# Refining a minibinder against a pentapeptide repeat protein

The target was a pentapeptide repeat-containing protein from Oscillatoriales.

Target sequence: MSAEELLARYAEGQREFCGIDLSNIELFEADLEGINLKGSDLTRAYMPYANLNQANLKGCNLQEVEMGDIKLYQANLSNTNISLGNLSRANLRHAILSGANLNRANLQGANLYNADLTDTDLRHADLRKANLEKAKLNNAKLGWCNLFRAKKVDLSMAEHNDTTIGPDGY

Starting binder: DSDDDMERDIEELEEELEEFFRDNRDASPRDLYRVYERLVERFYDKYEDSDDDDLVDRLVERLREAFQALMRRRRARQ

Co-folded model of the target and the binder:
Amino acid sequence: MSAEELLARYAEGQREFCGIDLSNIELFEADLEGINLKGSDLTRAYMPYANLNQANLKGCNLQEVEMGDIKLYQANLSNTNISLGNLSRANLRHAILSGANLNRANLQGANLYNADLTDTDLRHADLRKANLEKAKLNNAKLGWCNLFRAKKVDLSMAEHNDTTIGPDGY
Amino acid sequence: DSDDDMERDIEELEEELEEFFRDNRDASPRDLYRVYERLVERFYDKYEDSDDDDLVDRLVERLREAFQALMRRRRARQ
Repeated sequence: MSAEELLARYAEGQREFCGIDLSNIELFEADLEGINLKGSDLTRAYMPYANLNQANLKGCNLQEVEMGDIKLYQANLSNTNISLGNLSRANLRHAILSGANLNRANLQGANLYNADLTDTDLRHADLRKANLEKAKLNNAKLGWCNLFRAKKVDLSMAEHNDTTIGPDGY
Repeated sequence: DSDDDMERDIEELEEELEEFFRDNRDASPRDLYRVYERLVERFYDKYEDSDDDDLVDRLVERLREAFQALMRRRRARQ
């Protein structure tokens, strides 16, 4: 489905777009608040500055996606594949990311306040300067993750080791 | 002091961004966004060790807003 088709149907009031091929789609600054994309393929989609607040992205393939400065407030990203994705400076406040694959993702400067990161794979992810206040990191895998200058992170329930760079740089 | 340096640097980055928009009226949104991303990364790298995390965040947000404003102005001309 092309970006023009998606945006036209969305403007007409359609919200259900489950399990479709949107790989490589160009959605820069698109307003798609509340869209249901569950199980869709968004591999390498380009959507910096888009508004996906309250979107349902559960189970999506978001591998290598470009989502810098994106709005994902209260979005459902559970069980997504976001490996190698760019989520720098994303608004992920209250987002559900449980079970997501964020391996090697760029989350620098992202706002993850009260986000659910339970059971995530964050190995090799960049979380420098991210806001992790009240974020749930239960069973998150943080090997080789960079948390330098991350804010208010609580690692007590996460899987981390000597390869994890903590907020102080150790 | 280093706070004055950060504020001056953001002003220079805003000017650099505006200049790129003026000089490259045919640039794609991807190219414009890529330039903006590089400017943010240069600022983060230069002030990685700053004691004033809140100021760094506010100044990066200022650059983010400048990019949005420039994109809005560009769309209005089309």

All structures and binding changes came from a model's assessment of each variant's predicted interface, not from measurement.

## Trial 1: R30S/Y36R

Both replacements lay in binder helix 2. R30 formed a salt bridge with target E26 and leaned on Y46, while Y36 touched target Y49 and hydrogen-bonded to D69. Predicted affinity fell steeply, so the starting design remained the baseline. The model could not place the variant reliably, and either replacement may have removed important support.

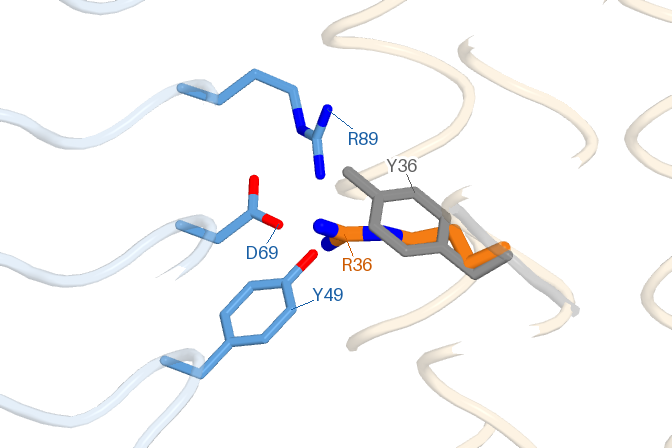
Y36R laid onto the earlier pose, with the old side chain gray, the new one orange and target Y49, D69 and R89 blue. Each close-up shows one of several predicted models, with close polar atoms joined by dashes; the text follows the consensus of the predictions, so the two can differ.

## Trial 2: E37L/M71R

Binder E37, in helix 2, hydrogen-bonded to target N86 but sat near the like-charged E66. M71, in helix 3, rested against target F28. The variant was far less likely to bind, by the model, and was dropped. No dependable binding geometry emerged. Losing the hydrogen bond, or placing a charge beside F28, may have outweighed any relief from repulsion.

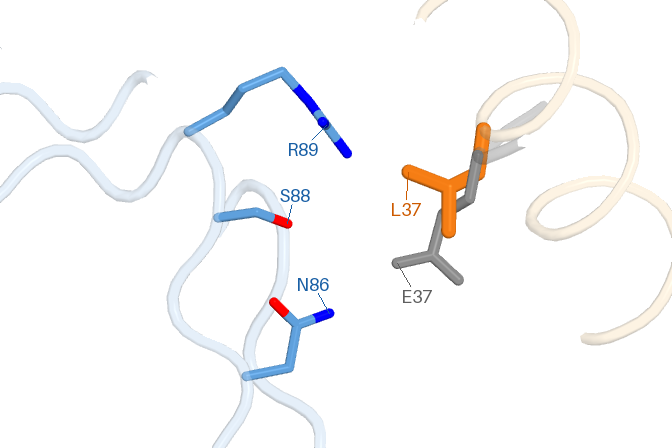
E37L with target N86, S88 and R89.

## Trial 3: Y44R/E48K

Y44, in binder helix 2, lay against target Q108 and K129, and E48, in the following loop, touched target F148. The predicted effect was strongly negative, and the baseline stood. The variant's placement was uncertain, but adding positive charge near target R128, K129 and R149 plausibly caused repulsion.

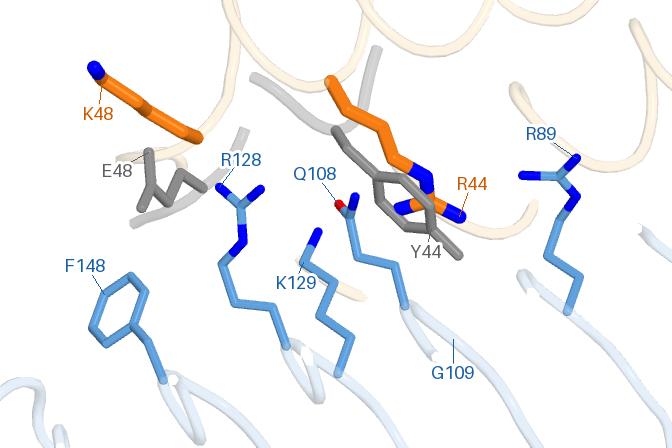
Y44R/E48K with target R89, Q108, G109, R128, K129 and F148.

## Trial 4: R75A

Binder R75, late in helix 3, formed a salt bridge with target E29. With alanine there, predicted affinity decreased, so arginine stayed. A75 made no lasting contact with the target. Binder R64 gained packing against target D69, but this apparently did not make up for the missing charge pair.

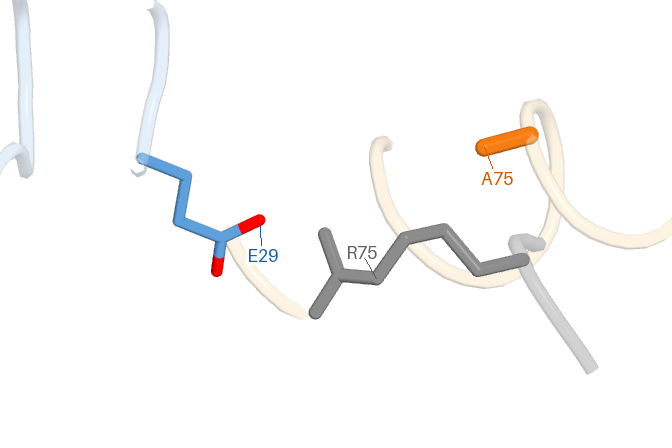
R75A with target E29.

## Trial 5: Y44W

This replacement enlarged the binder ring that touched target Q108 and K129. Predicted affinity rose, and the variant became the baseline. W44 retained those neighbors and also reached target R89 and G109. The broader ring probably covered this patch more fully, since long polar side chains such as arginine and lysine offer hydrocarbon stems for packing.

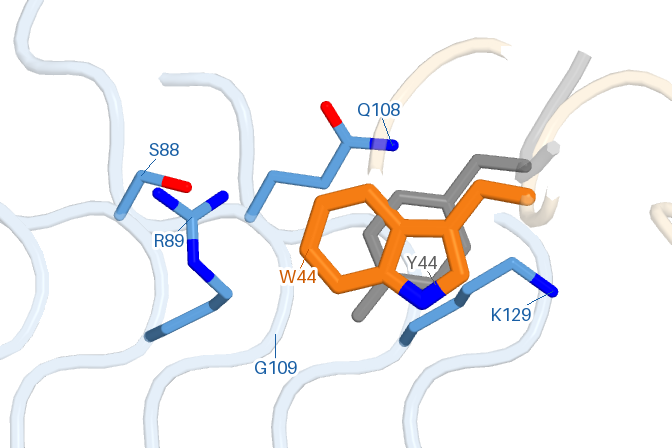
Y44W with target S88, R89, Q108, G109 and K129.

## Trial 6: V40I

V40, a helical turn from W44 in the binder, rested on target R89. Predicted affinity was essentially unchanged, and valine was kept. Isoleucine touched the same arginine, suggesting that its extra carbon found nothing useful to fill.

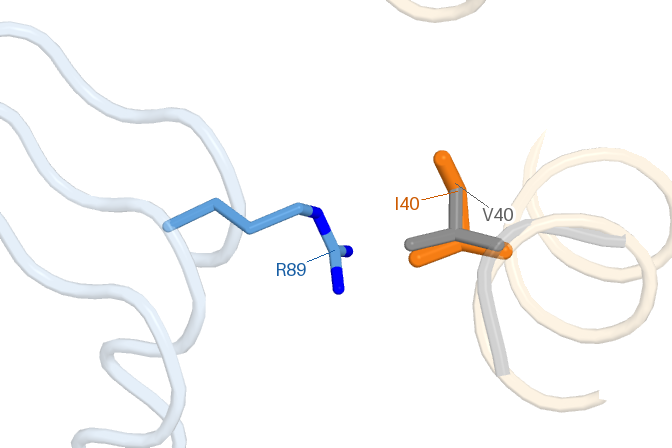
V40I with target R89.

## Trial 7: Y33L

Y33, in binder helix 2, nestled among target F28, P48, Y49 and G68, and hydrogen-bonded to D69, R89 and the G68 backbone. The variant was predicted to bind much more weakly and was discarded. L33 touched target Y46, P48 and E66 without those hydrogen bonds. Binder P29 moved from target F28 to Y46, and binder R30 lost its bridge to target E26. Tyrosine's ring and hydroxyl together probably held this end of the helix in register.

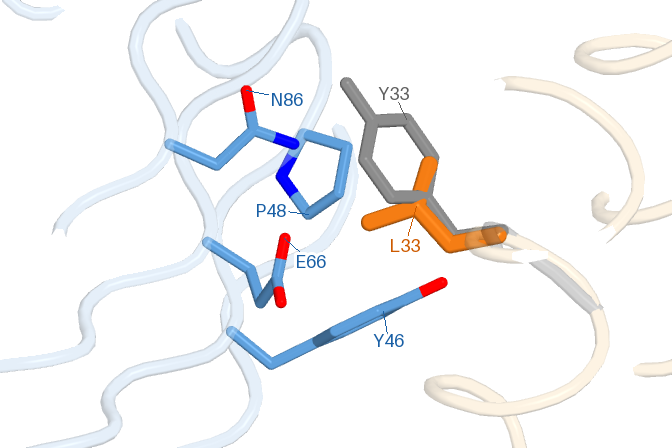
Y33L with target Y46, P48, E66 and N86, the earlier binder laid onto the new pose.

## Trial 8: R64N/Q68R

Both binder residues lay against target Y49 from helix 3. R64 also hydrogen-bonded to that tyrosine and to the backbone of target D69, whose side chain it held in a salt bridge. Predicted affinity decreased sharply, and the pair was not kept. N64 hydrogen-bonded to target Y49 and D69, while R68 stayed on Y49 and bridged to target E29. Binder Y36 lost its hydrogen bonds to target Y49 and D69. A new salt bridge evidently did not ensure a gain, and the contacts did not reveal which replacement was responsible.

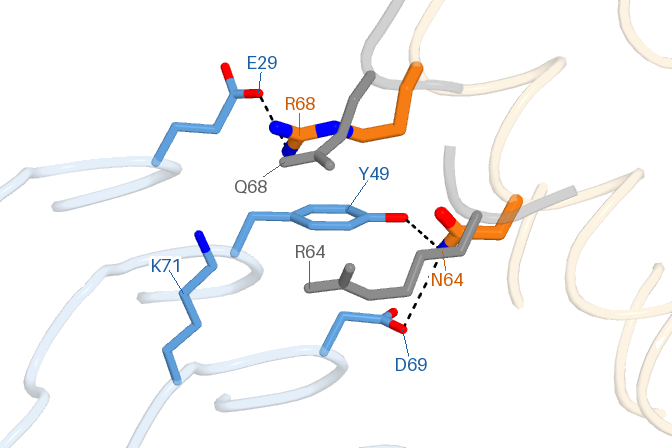
R64N/Q68R with target E29, Y49, D69 and K71.

## Trial 9: S50A/R75K

Binder loop residue S50 hydrogen-bonded through its backbone to target R149, and R75 paired with target E29. The predicted effect was about neutral, leaving the baseline in place. Both interactions survived, probably because alanine offered the same backbone and lysine the same charge.

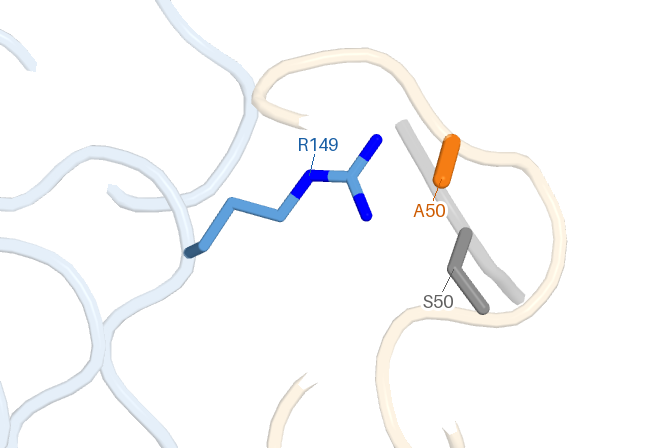
S50A with target R149.

## Trial 10: R75F

Here an aromatic ring replaced the binder arginine that paired with target E29. By the model, binding became far less likely, and R75 was retained. F75 found no stable partner, while binder P29 and V40 lost their packing against target F28 and R89, respectively. An uncharged ring could not replace the salt bridge, and its bulk may have shifted the binder.

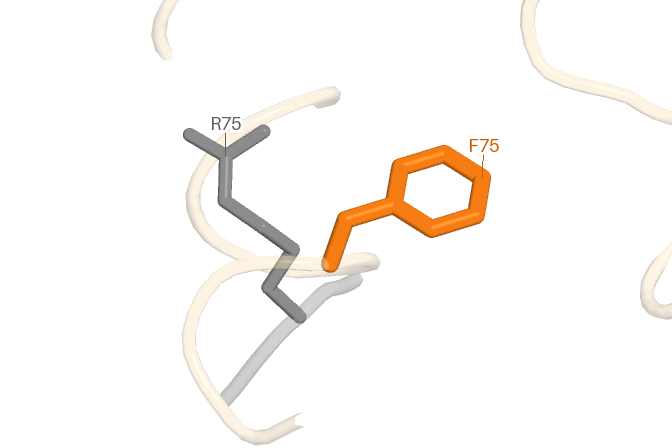
R75F, with the earlier binder laid onto the new pose.

## Trial 11: W44Y/R75K

Binder W44 covered target R89, Q108, G109 and K129, while R75 bridged to target E29. Predicted affinity fell a long way, and neither replacement was adopted. K75 preserved the bridge, but Y44 no longer reached R89 or G109. Trials 5 and 9 pointed to the smaller ring as the likelier cause, although lysine may have added to so large a drop.

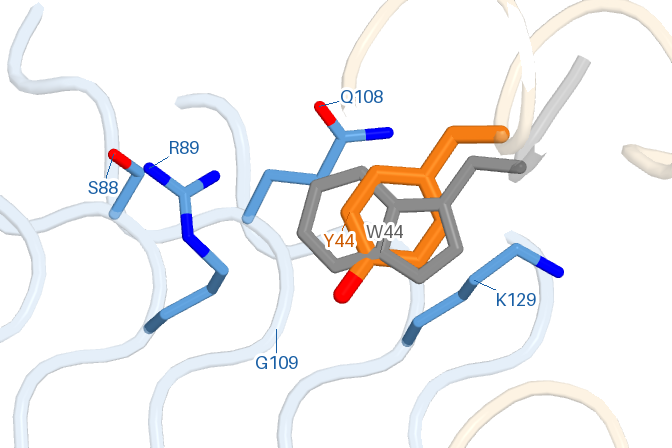
W44Y with target S88, R89, Q108, G109 and K129.

## Trial 12: D49Y/R64N

Binder loop residue D49 made a backbone hydrogen bond to target R149, and binder R64 engaged target Y49 and D69. Predicted affinity increased, and both replacements joined W44 in the baseline. The binder's new Y49 lay against target F148, while N64 hydrogen-bonded to the target's own Y49. Binder D53 gained packing against target R149, and binder D57 a salt bridge to target K129, although binder Y36 again lost its hydrogen bonds. Aromatic packing at the loop may have offset the lost bridge to D69. The contrast with trial 8 suggested that N64's companion mattered, but neither replacement was tested alone.

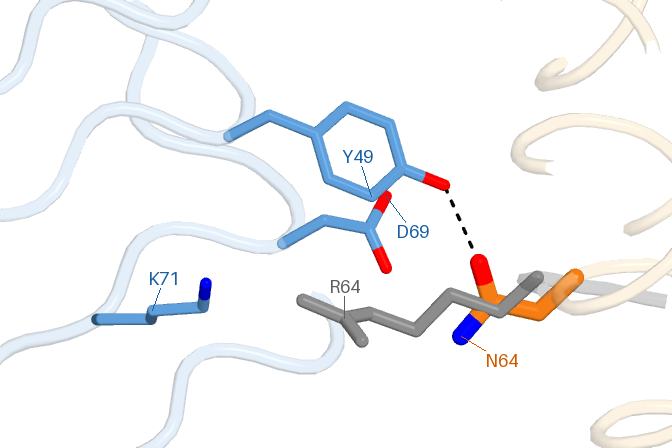
R64N with target Y49, D69 and K71.

## Trial 13: E48P

In this baseline, binder loop residue E48 formed a salt bridge with target R128, touched F148 and made a backbone hydrogen bond to R149. Proline had a large negative predicted effect and was rejected. It only grazed target K129, F148 and R149, and the contacts just gained by binder D53 and D57 disappeared. Removing the charge and constraining the backbone probably spoiled the loop's fit.

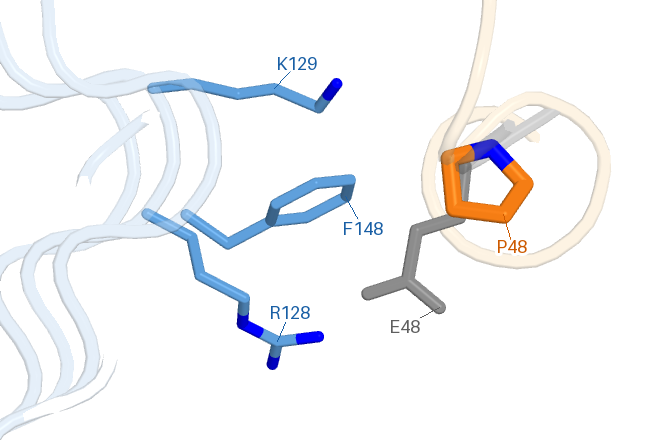
E48P with target R128, K129 and F148.

## Trial 14: P29A/Q68M

P29, at the start of binder helix 2, touched target F28, and Q68, in helix 3, touched target Y49. The variant was predicted to bind far more weakly, so the baseline held. Both new side chains kept the same partners, leaving the decline unexplained by the contacts.

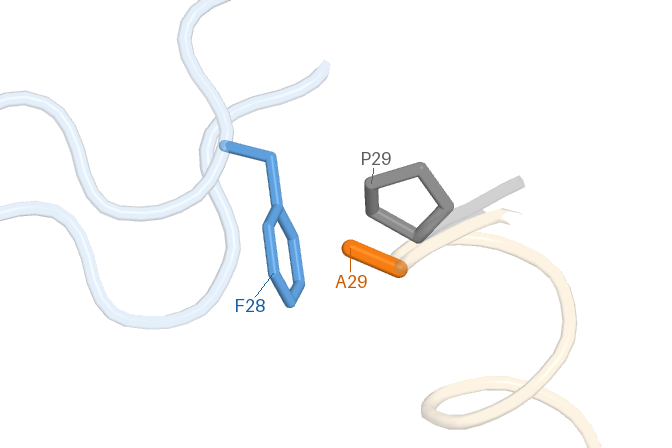
P29A with target F28.

## Trial 15: S50A

Binder S50, whose backbone bonded to target R149, was now replaced alone. Predicted affinity stayed about level, and serine was kept. A50 made the same bond, suggesting that the serine hydroxyl contributed little.

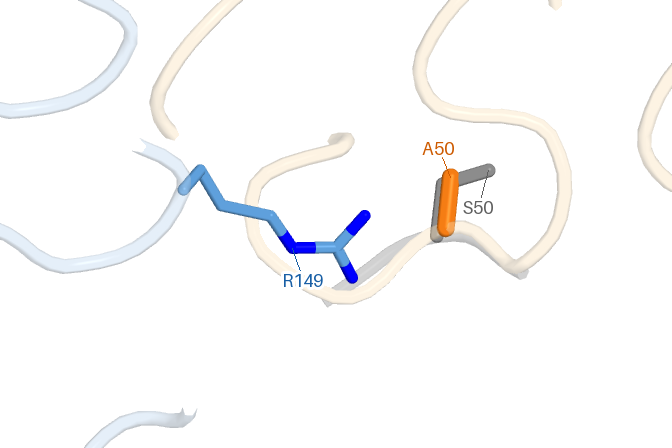
S50A with target R149.

## What the predictions favor

The best design came from trial 12 and carried Y44W/D49Y/R64N. It was predicted to bind far more tightly than the starting binder, with a confidently modelled interface.

Final binder: DSDDDMERDIEELEEELEEFFRDNRDASPRDLYRVYERLVERFWDKYEYSDDDDLVDRLVERLNEAFQALMRRRRARQ

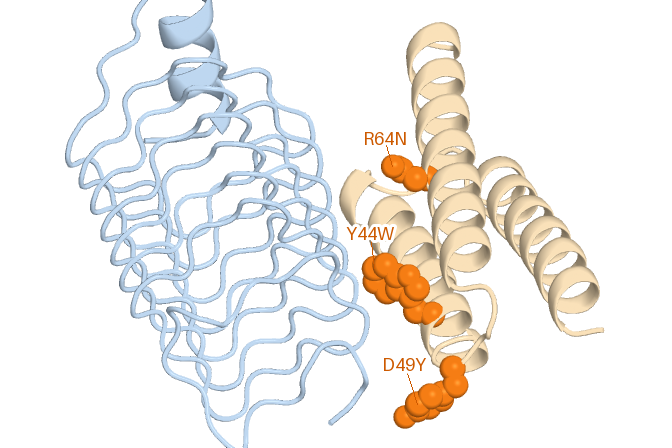
The final complex, with the target pale blue, the binder pale orange and the side chains changed by Y44W/D49Y/R64N as orange spheres.

The predictions favored aromatic binder residues against the target's loops. The clearest cases were tyrosine at 33, which combined packing with hydrogen bonds around target G68, D69 and R89, and tryptophan at 44, which spanned target R89, Q108, G109 and K129. Tyrosine at binder position 49, facing target F148, was supported only together with asparagine at 64.

They also favored complementary charges. Acidic binder residues at 48, 53 and 57 faced the target's basic R128, K129, R149 and K151, while arginines at binder positions 30 and 75 met target E26 and E29. Nonpolar binder residues P29, F67 and M71 surrounded target F28, though none was tested alone. Isoleucine at 40 and alanine at 50 were tolerated without benefit.

The binder changes to avoid, by the model, were leucine at 33, proline at 48, uncharged side chains at 75, and positive charges at 44 and 48 together. R30S/Y36R, E37L/M71R, R64N/Q68R, W44Y/R75K and P29A/Q68M were also disfavored as pairs, which did not rule out each replacement individually.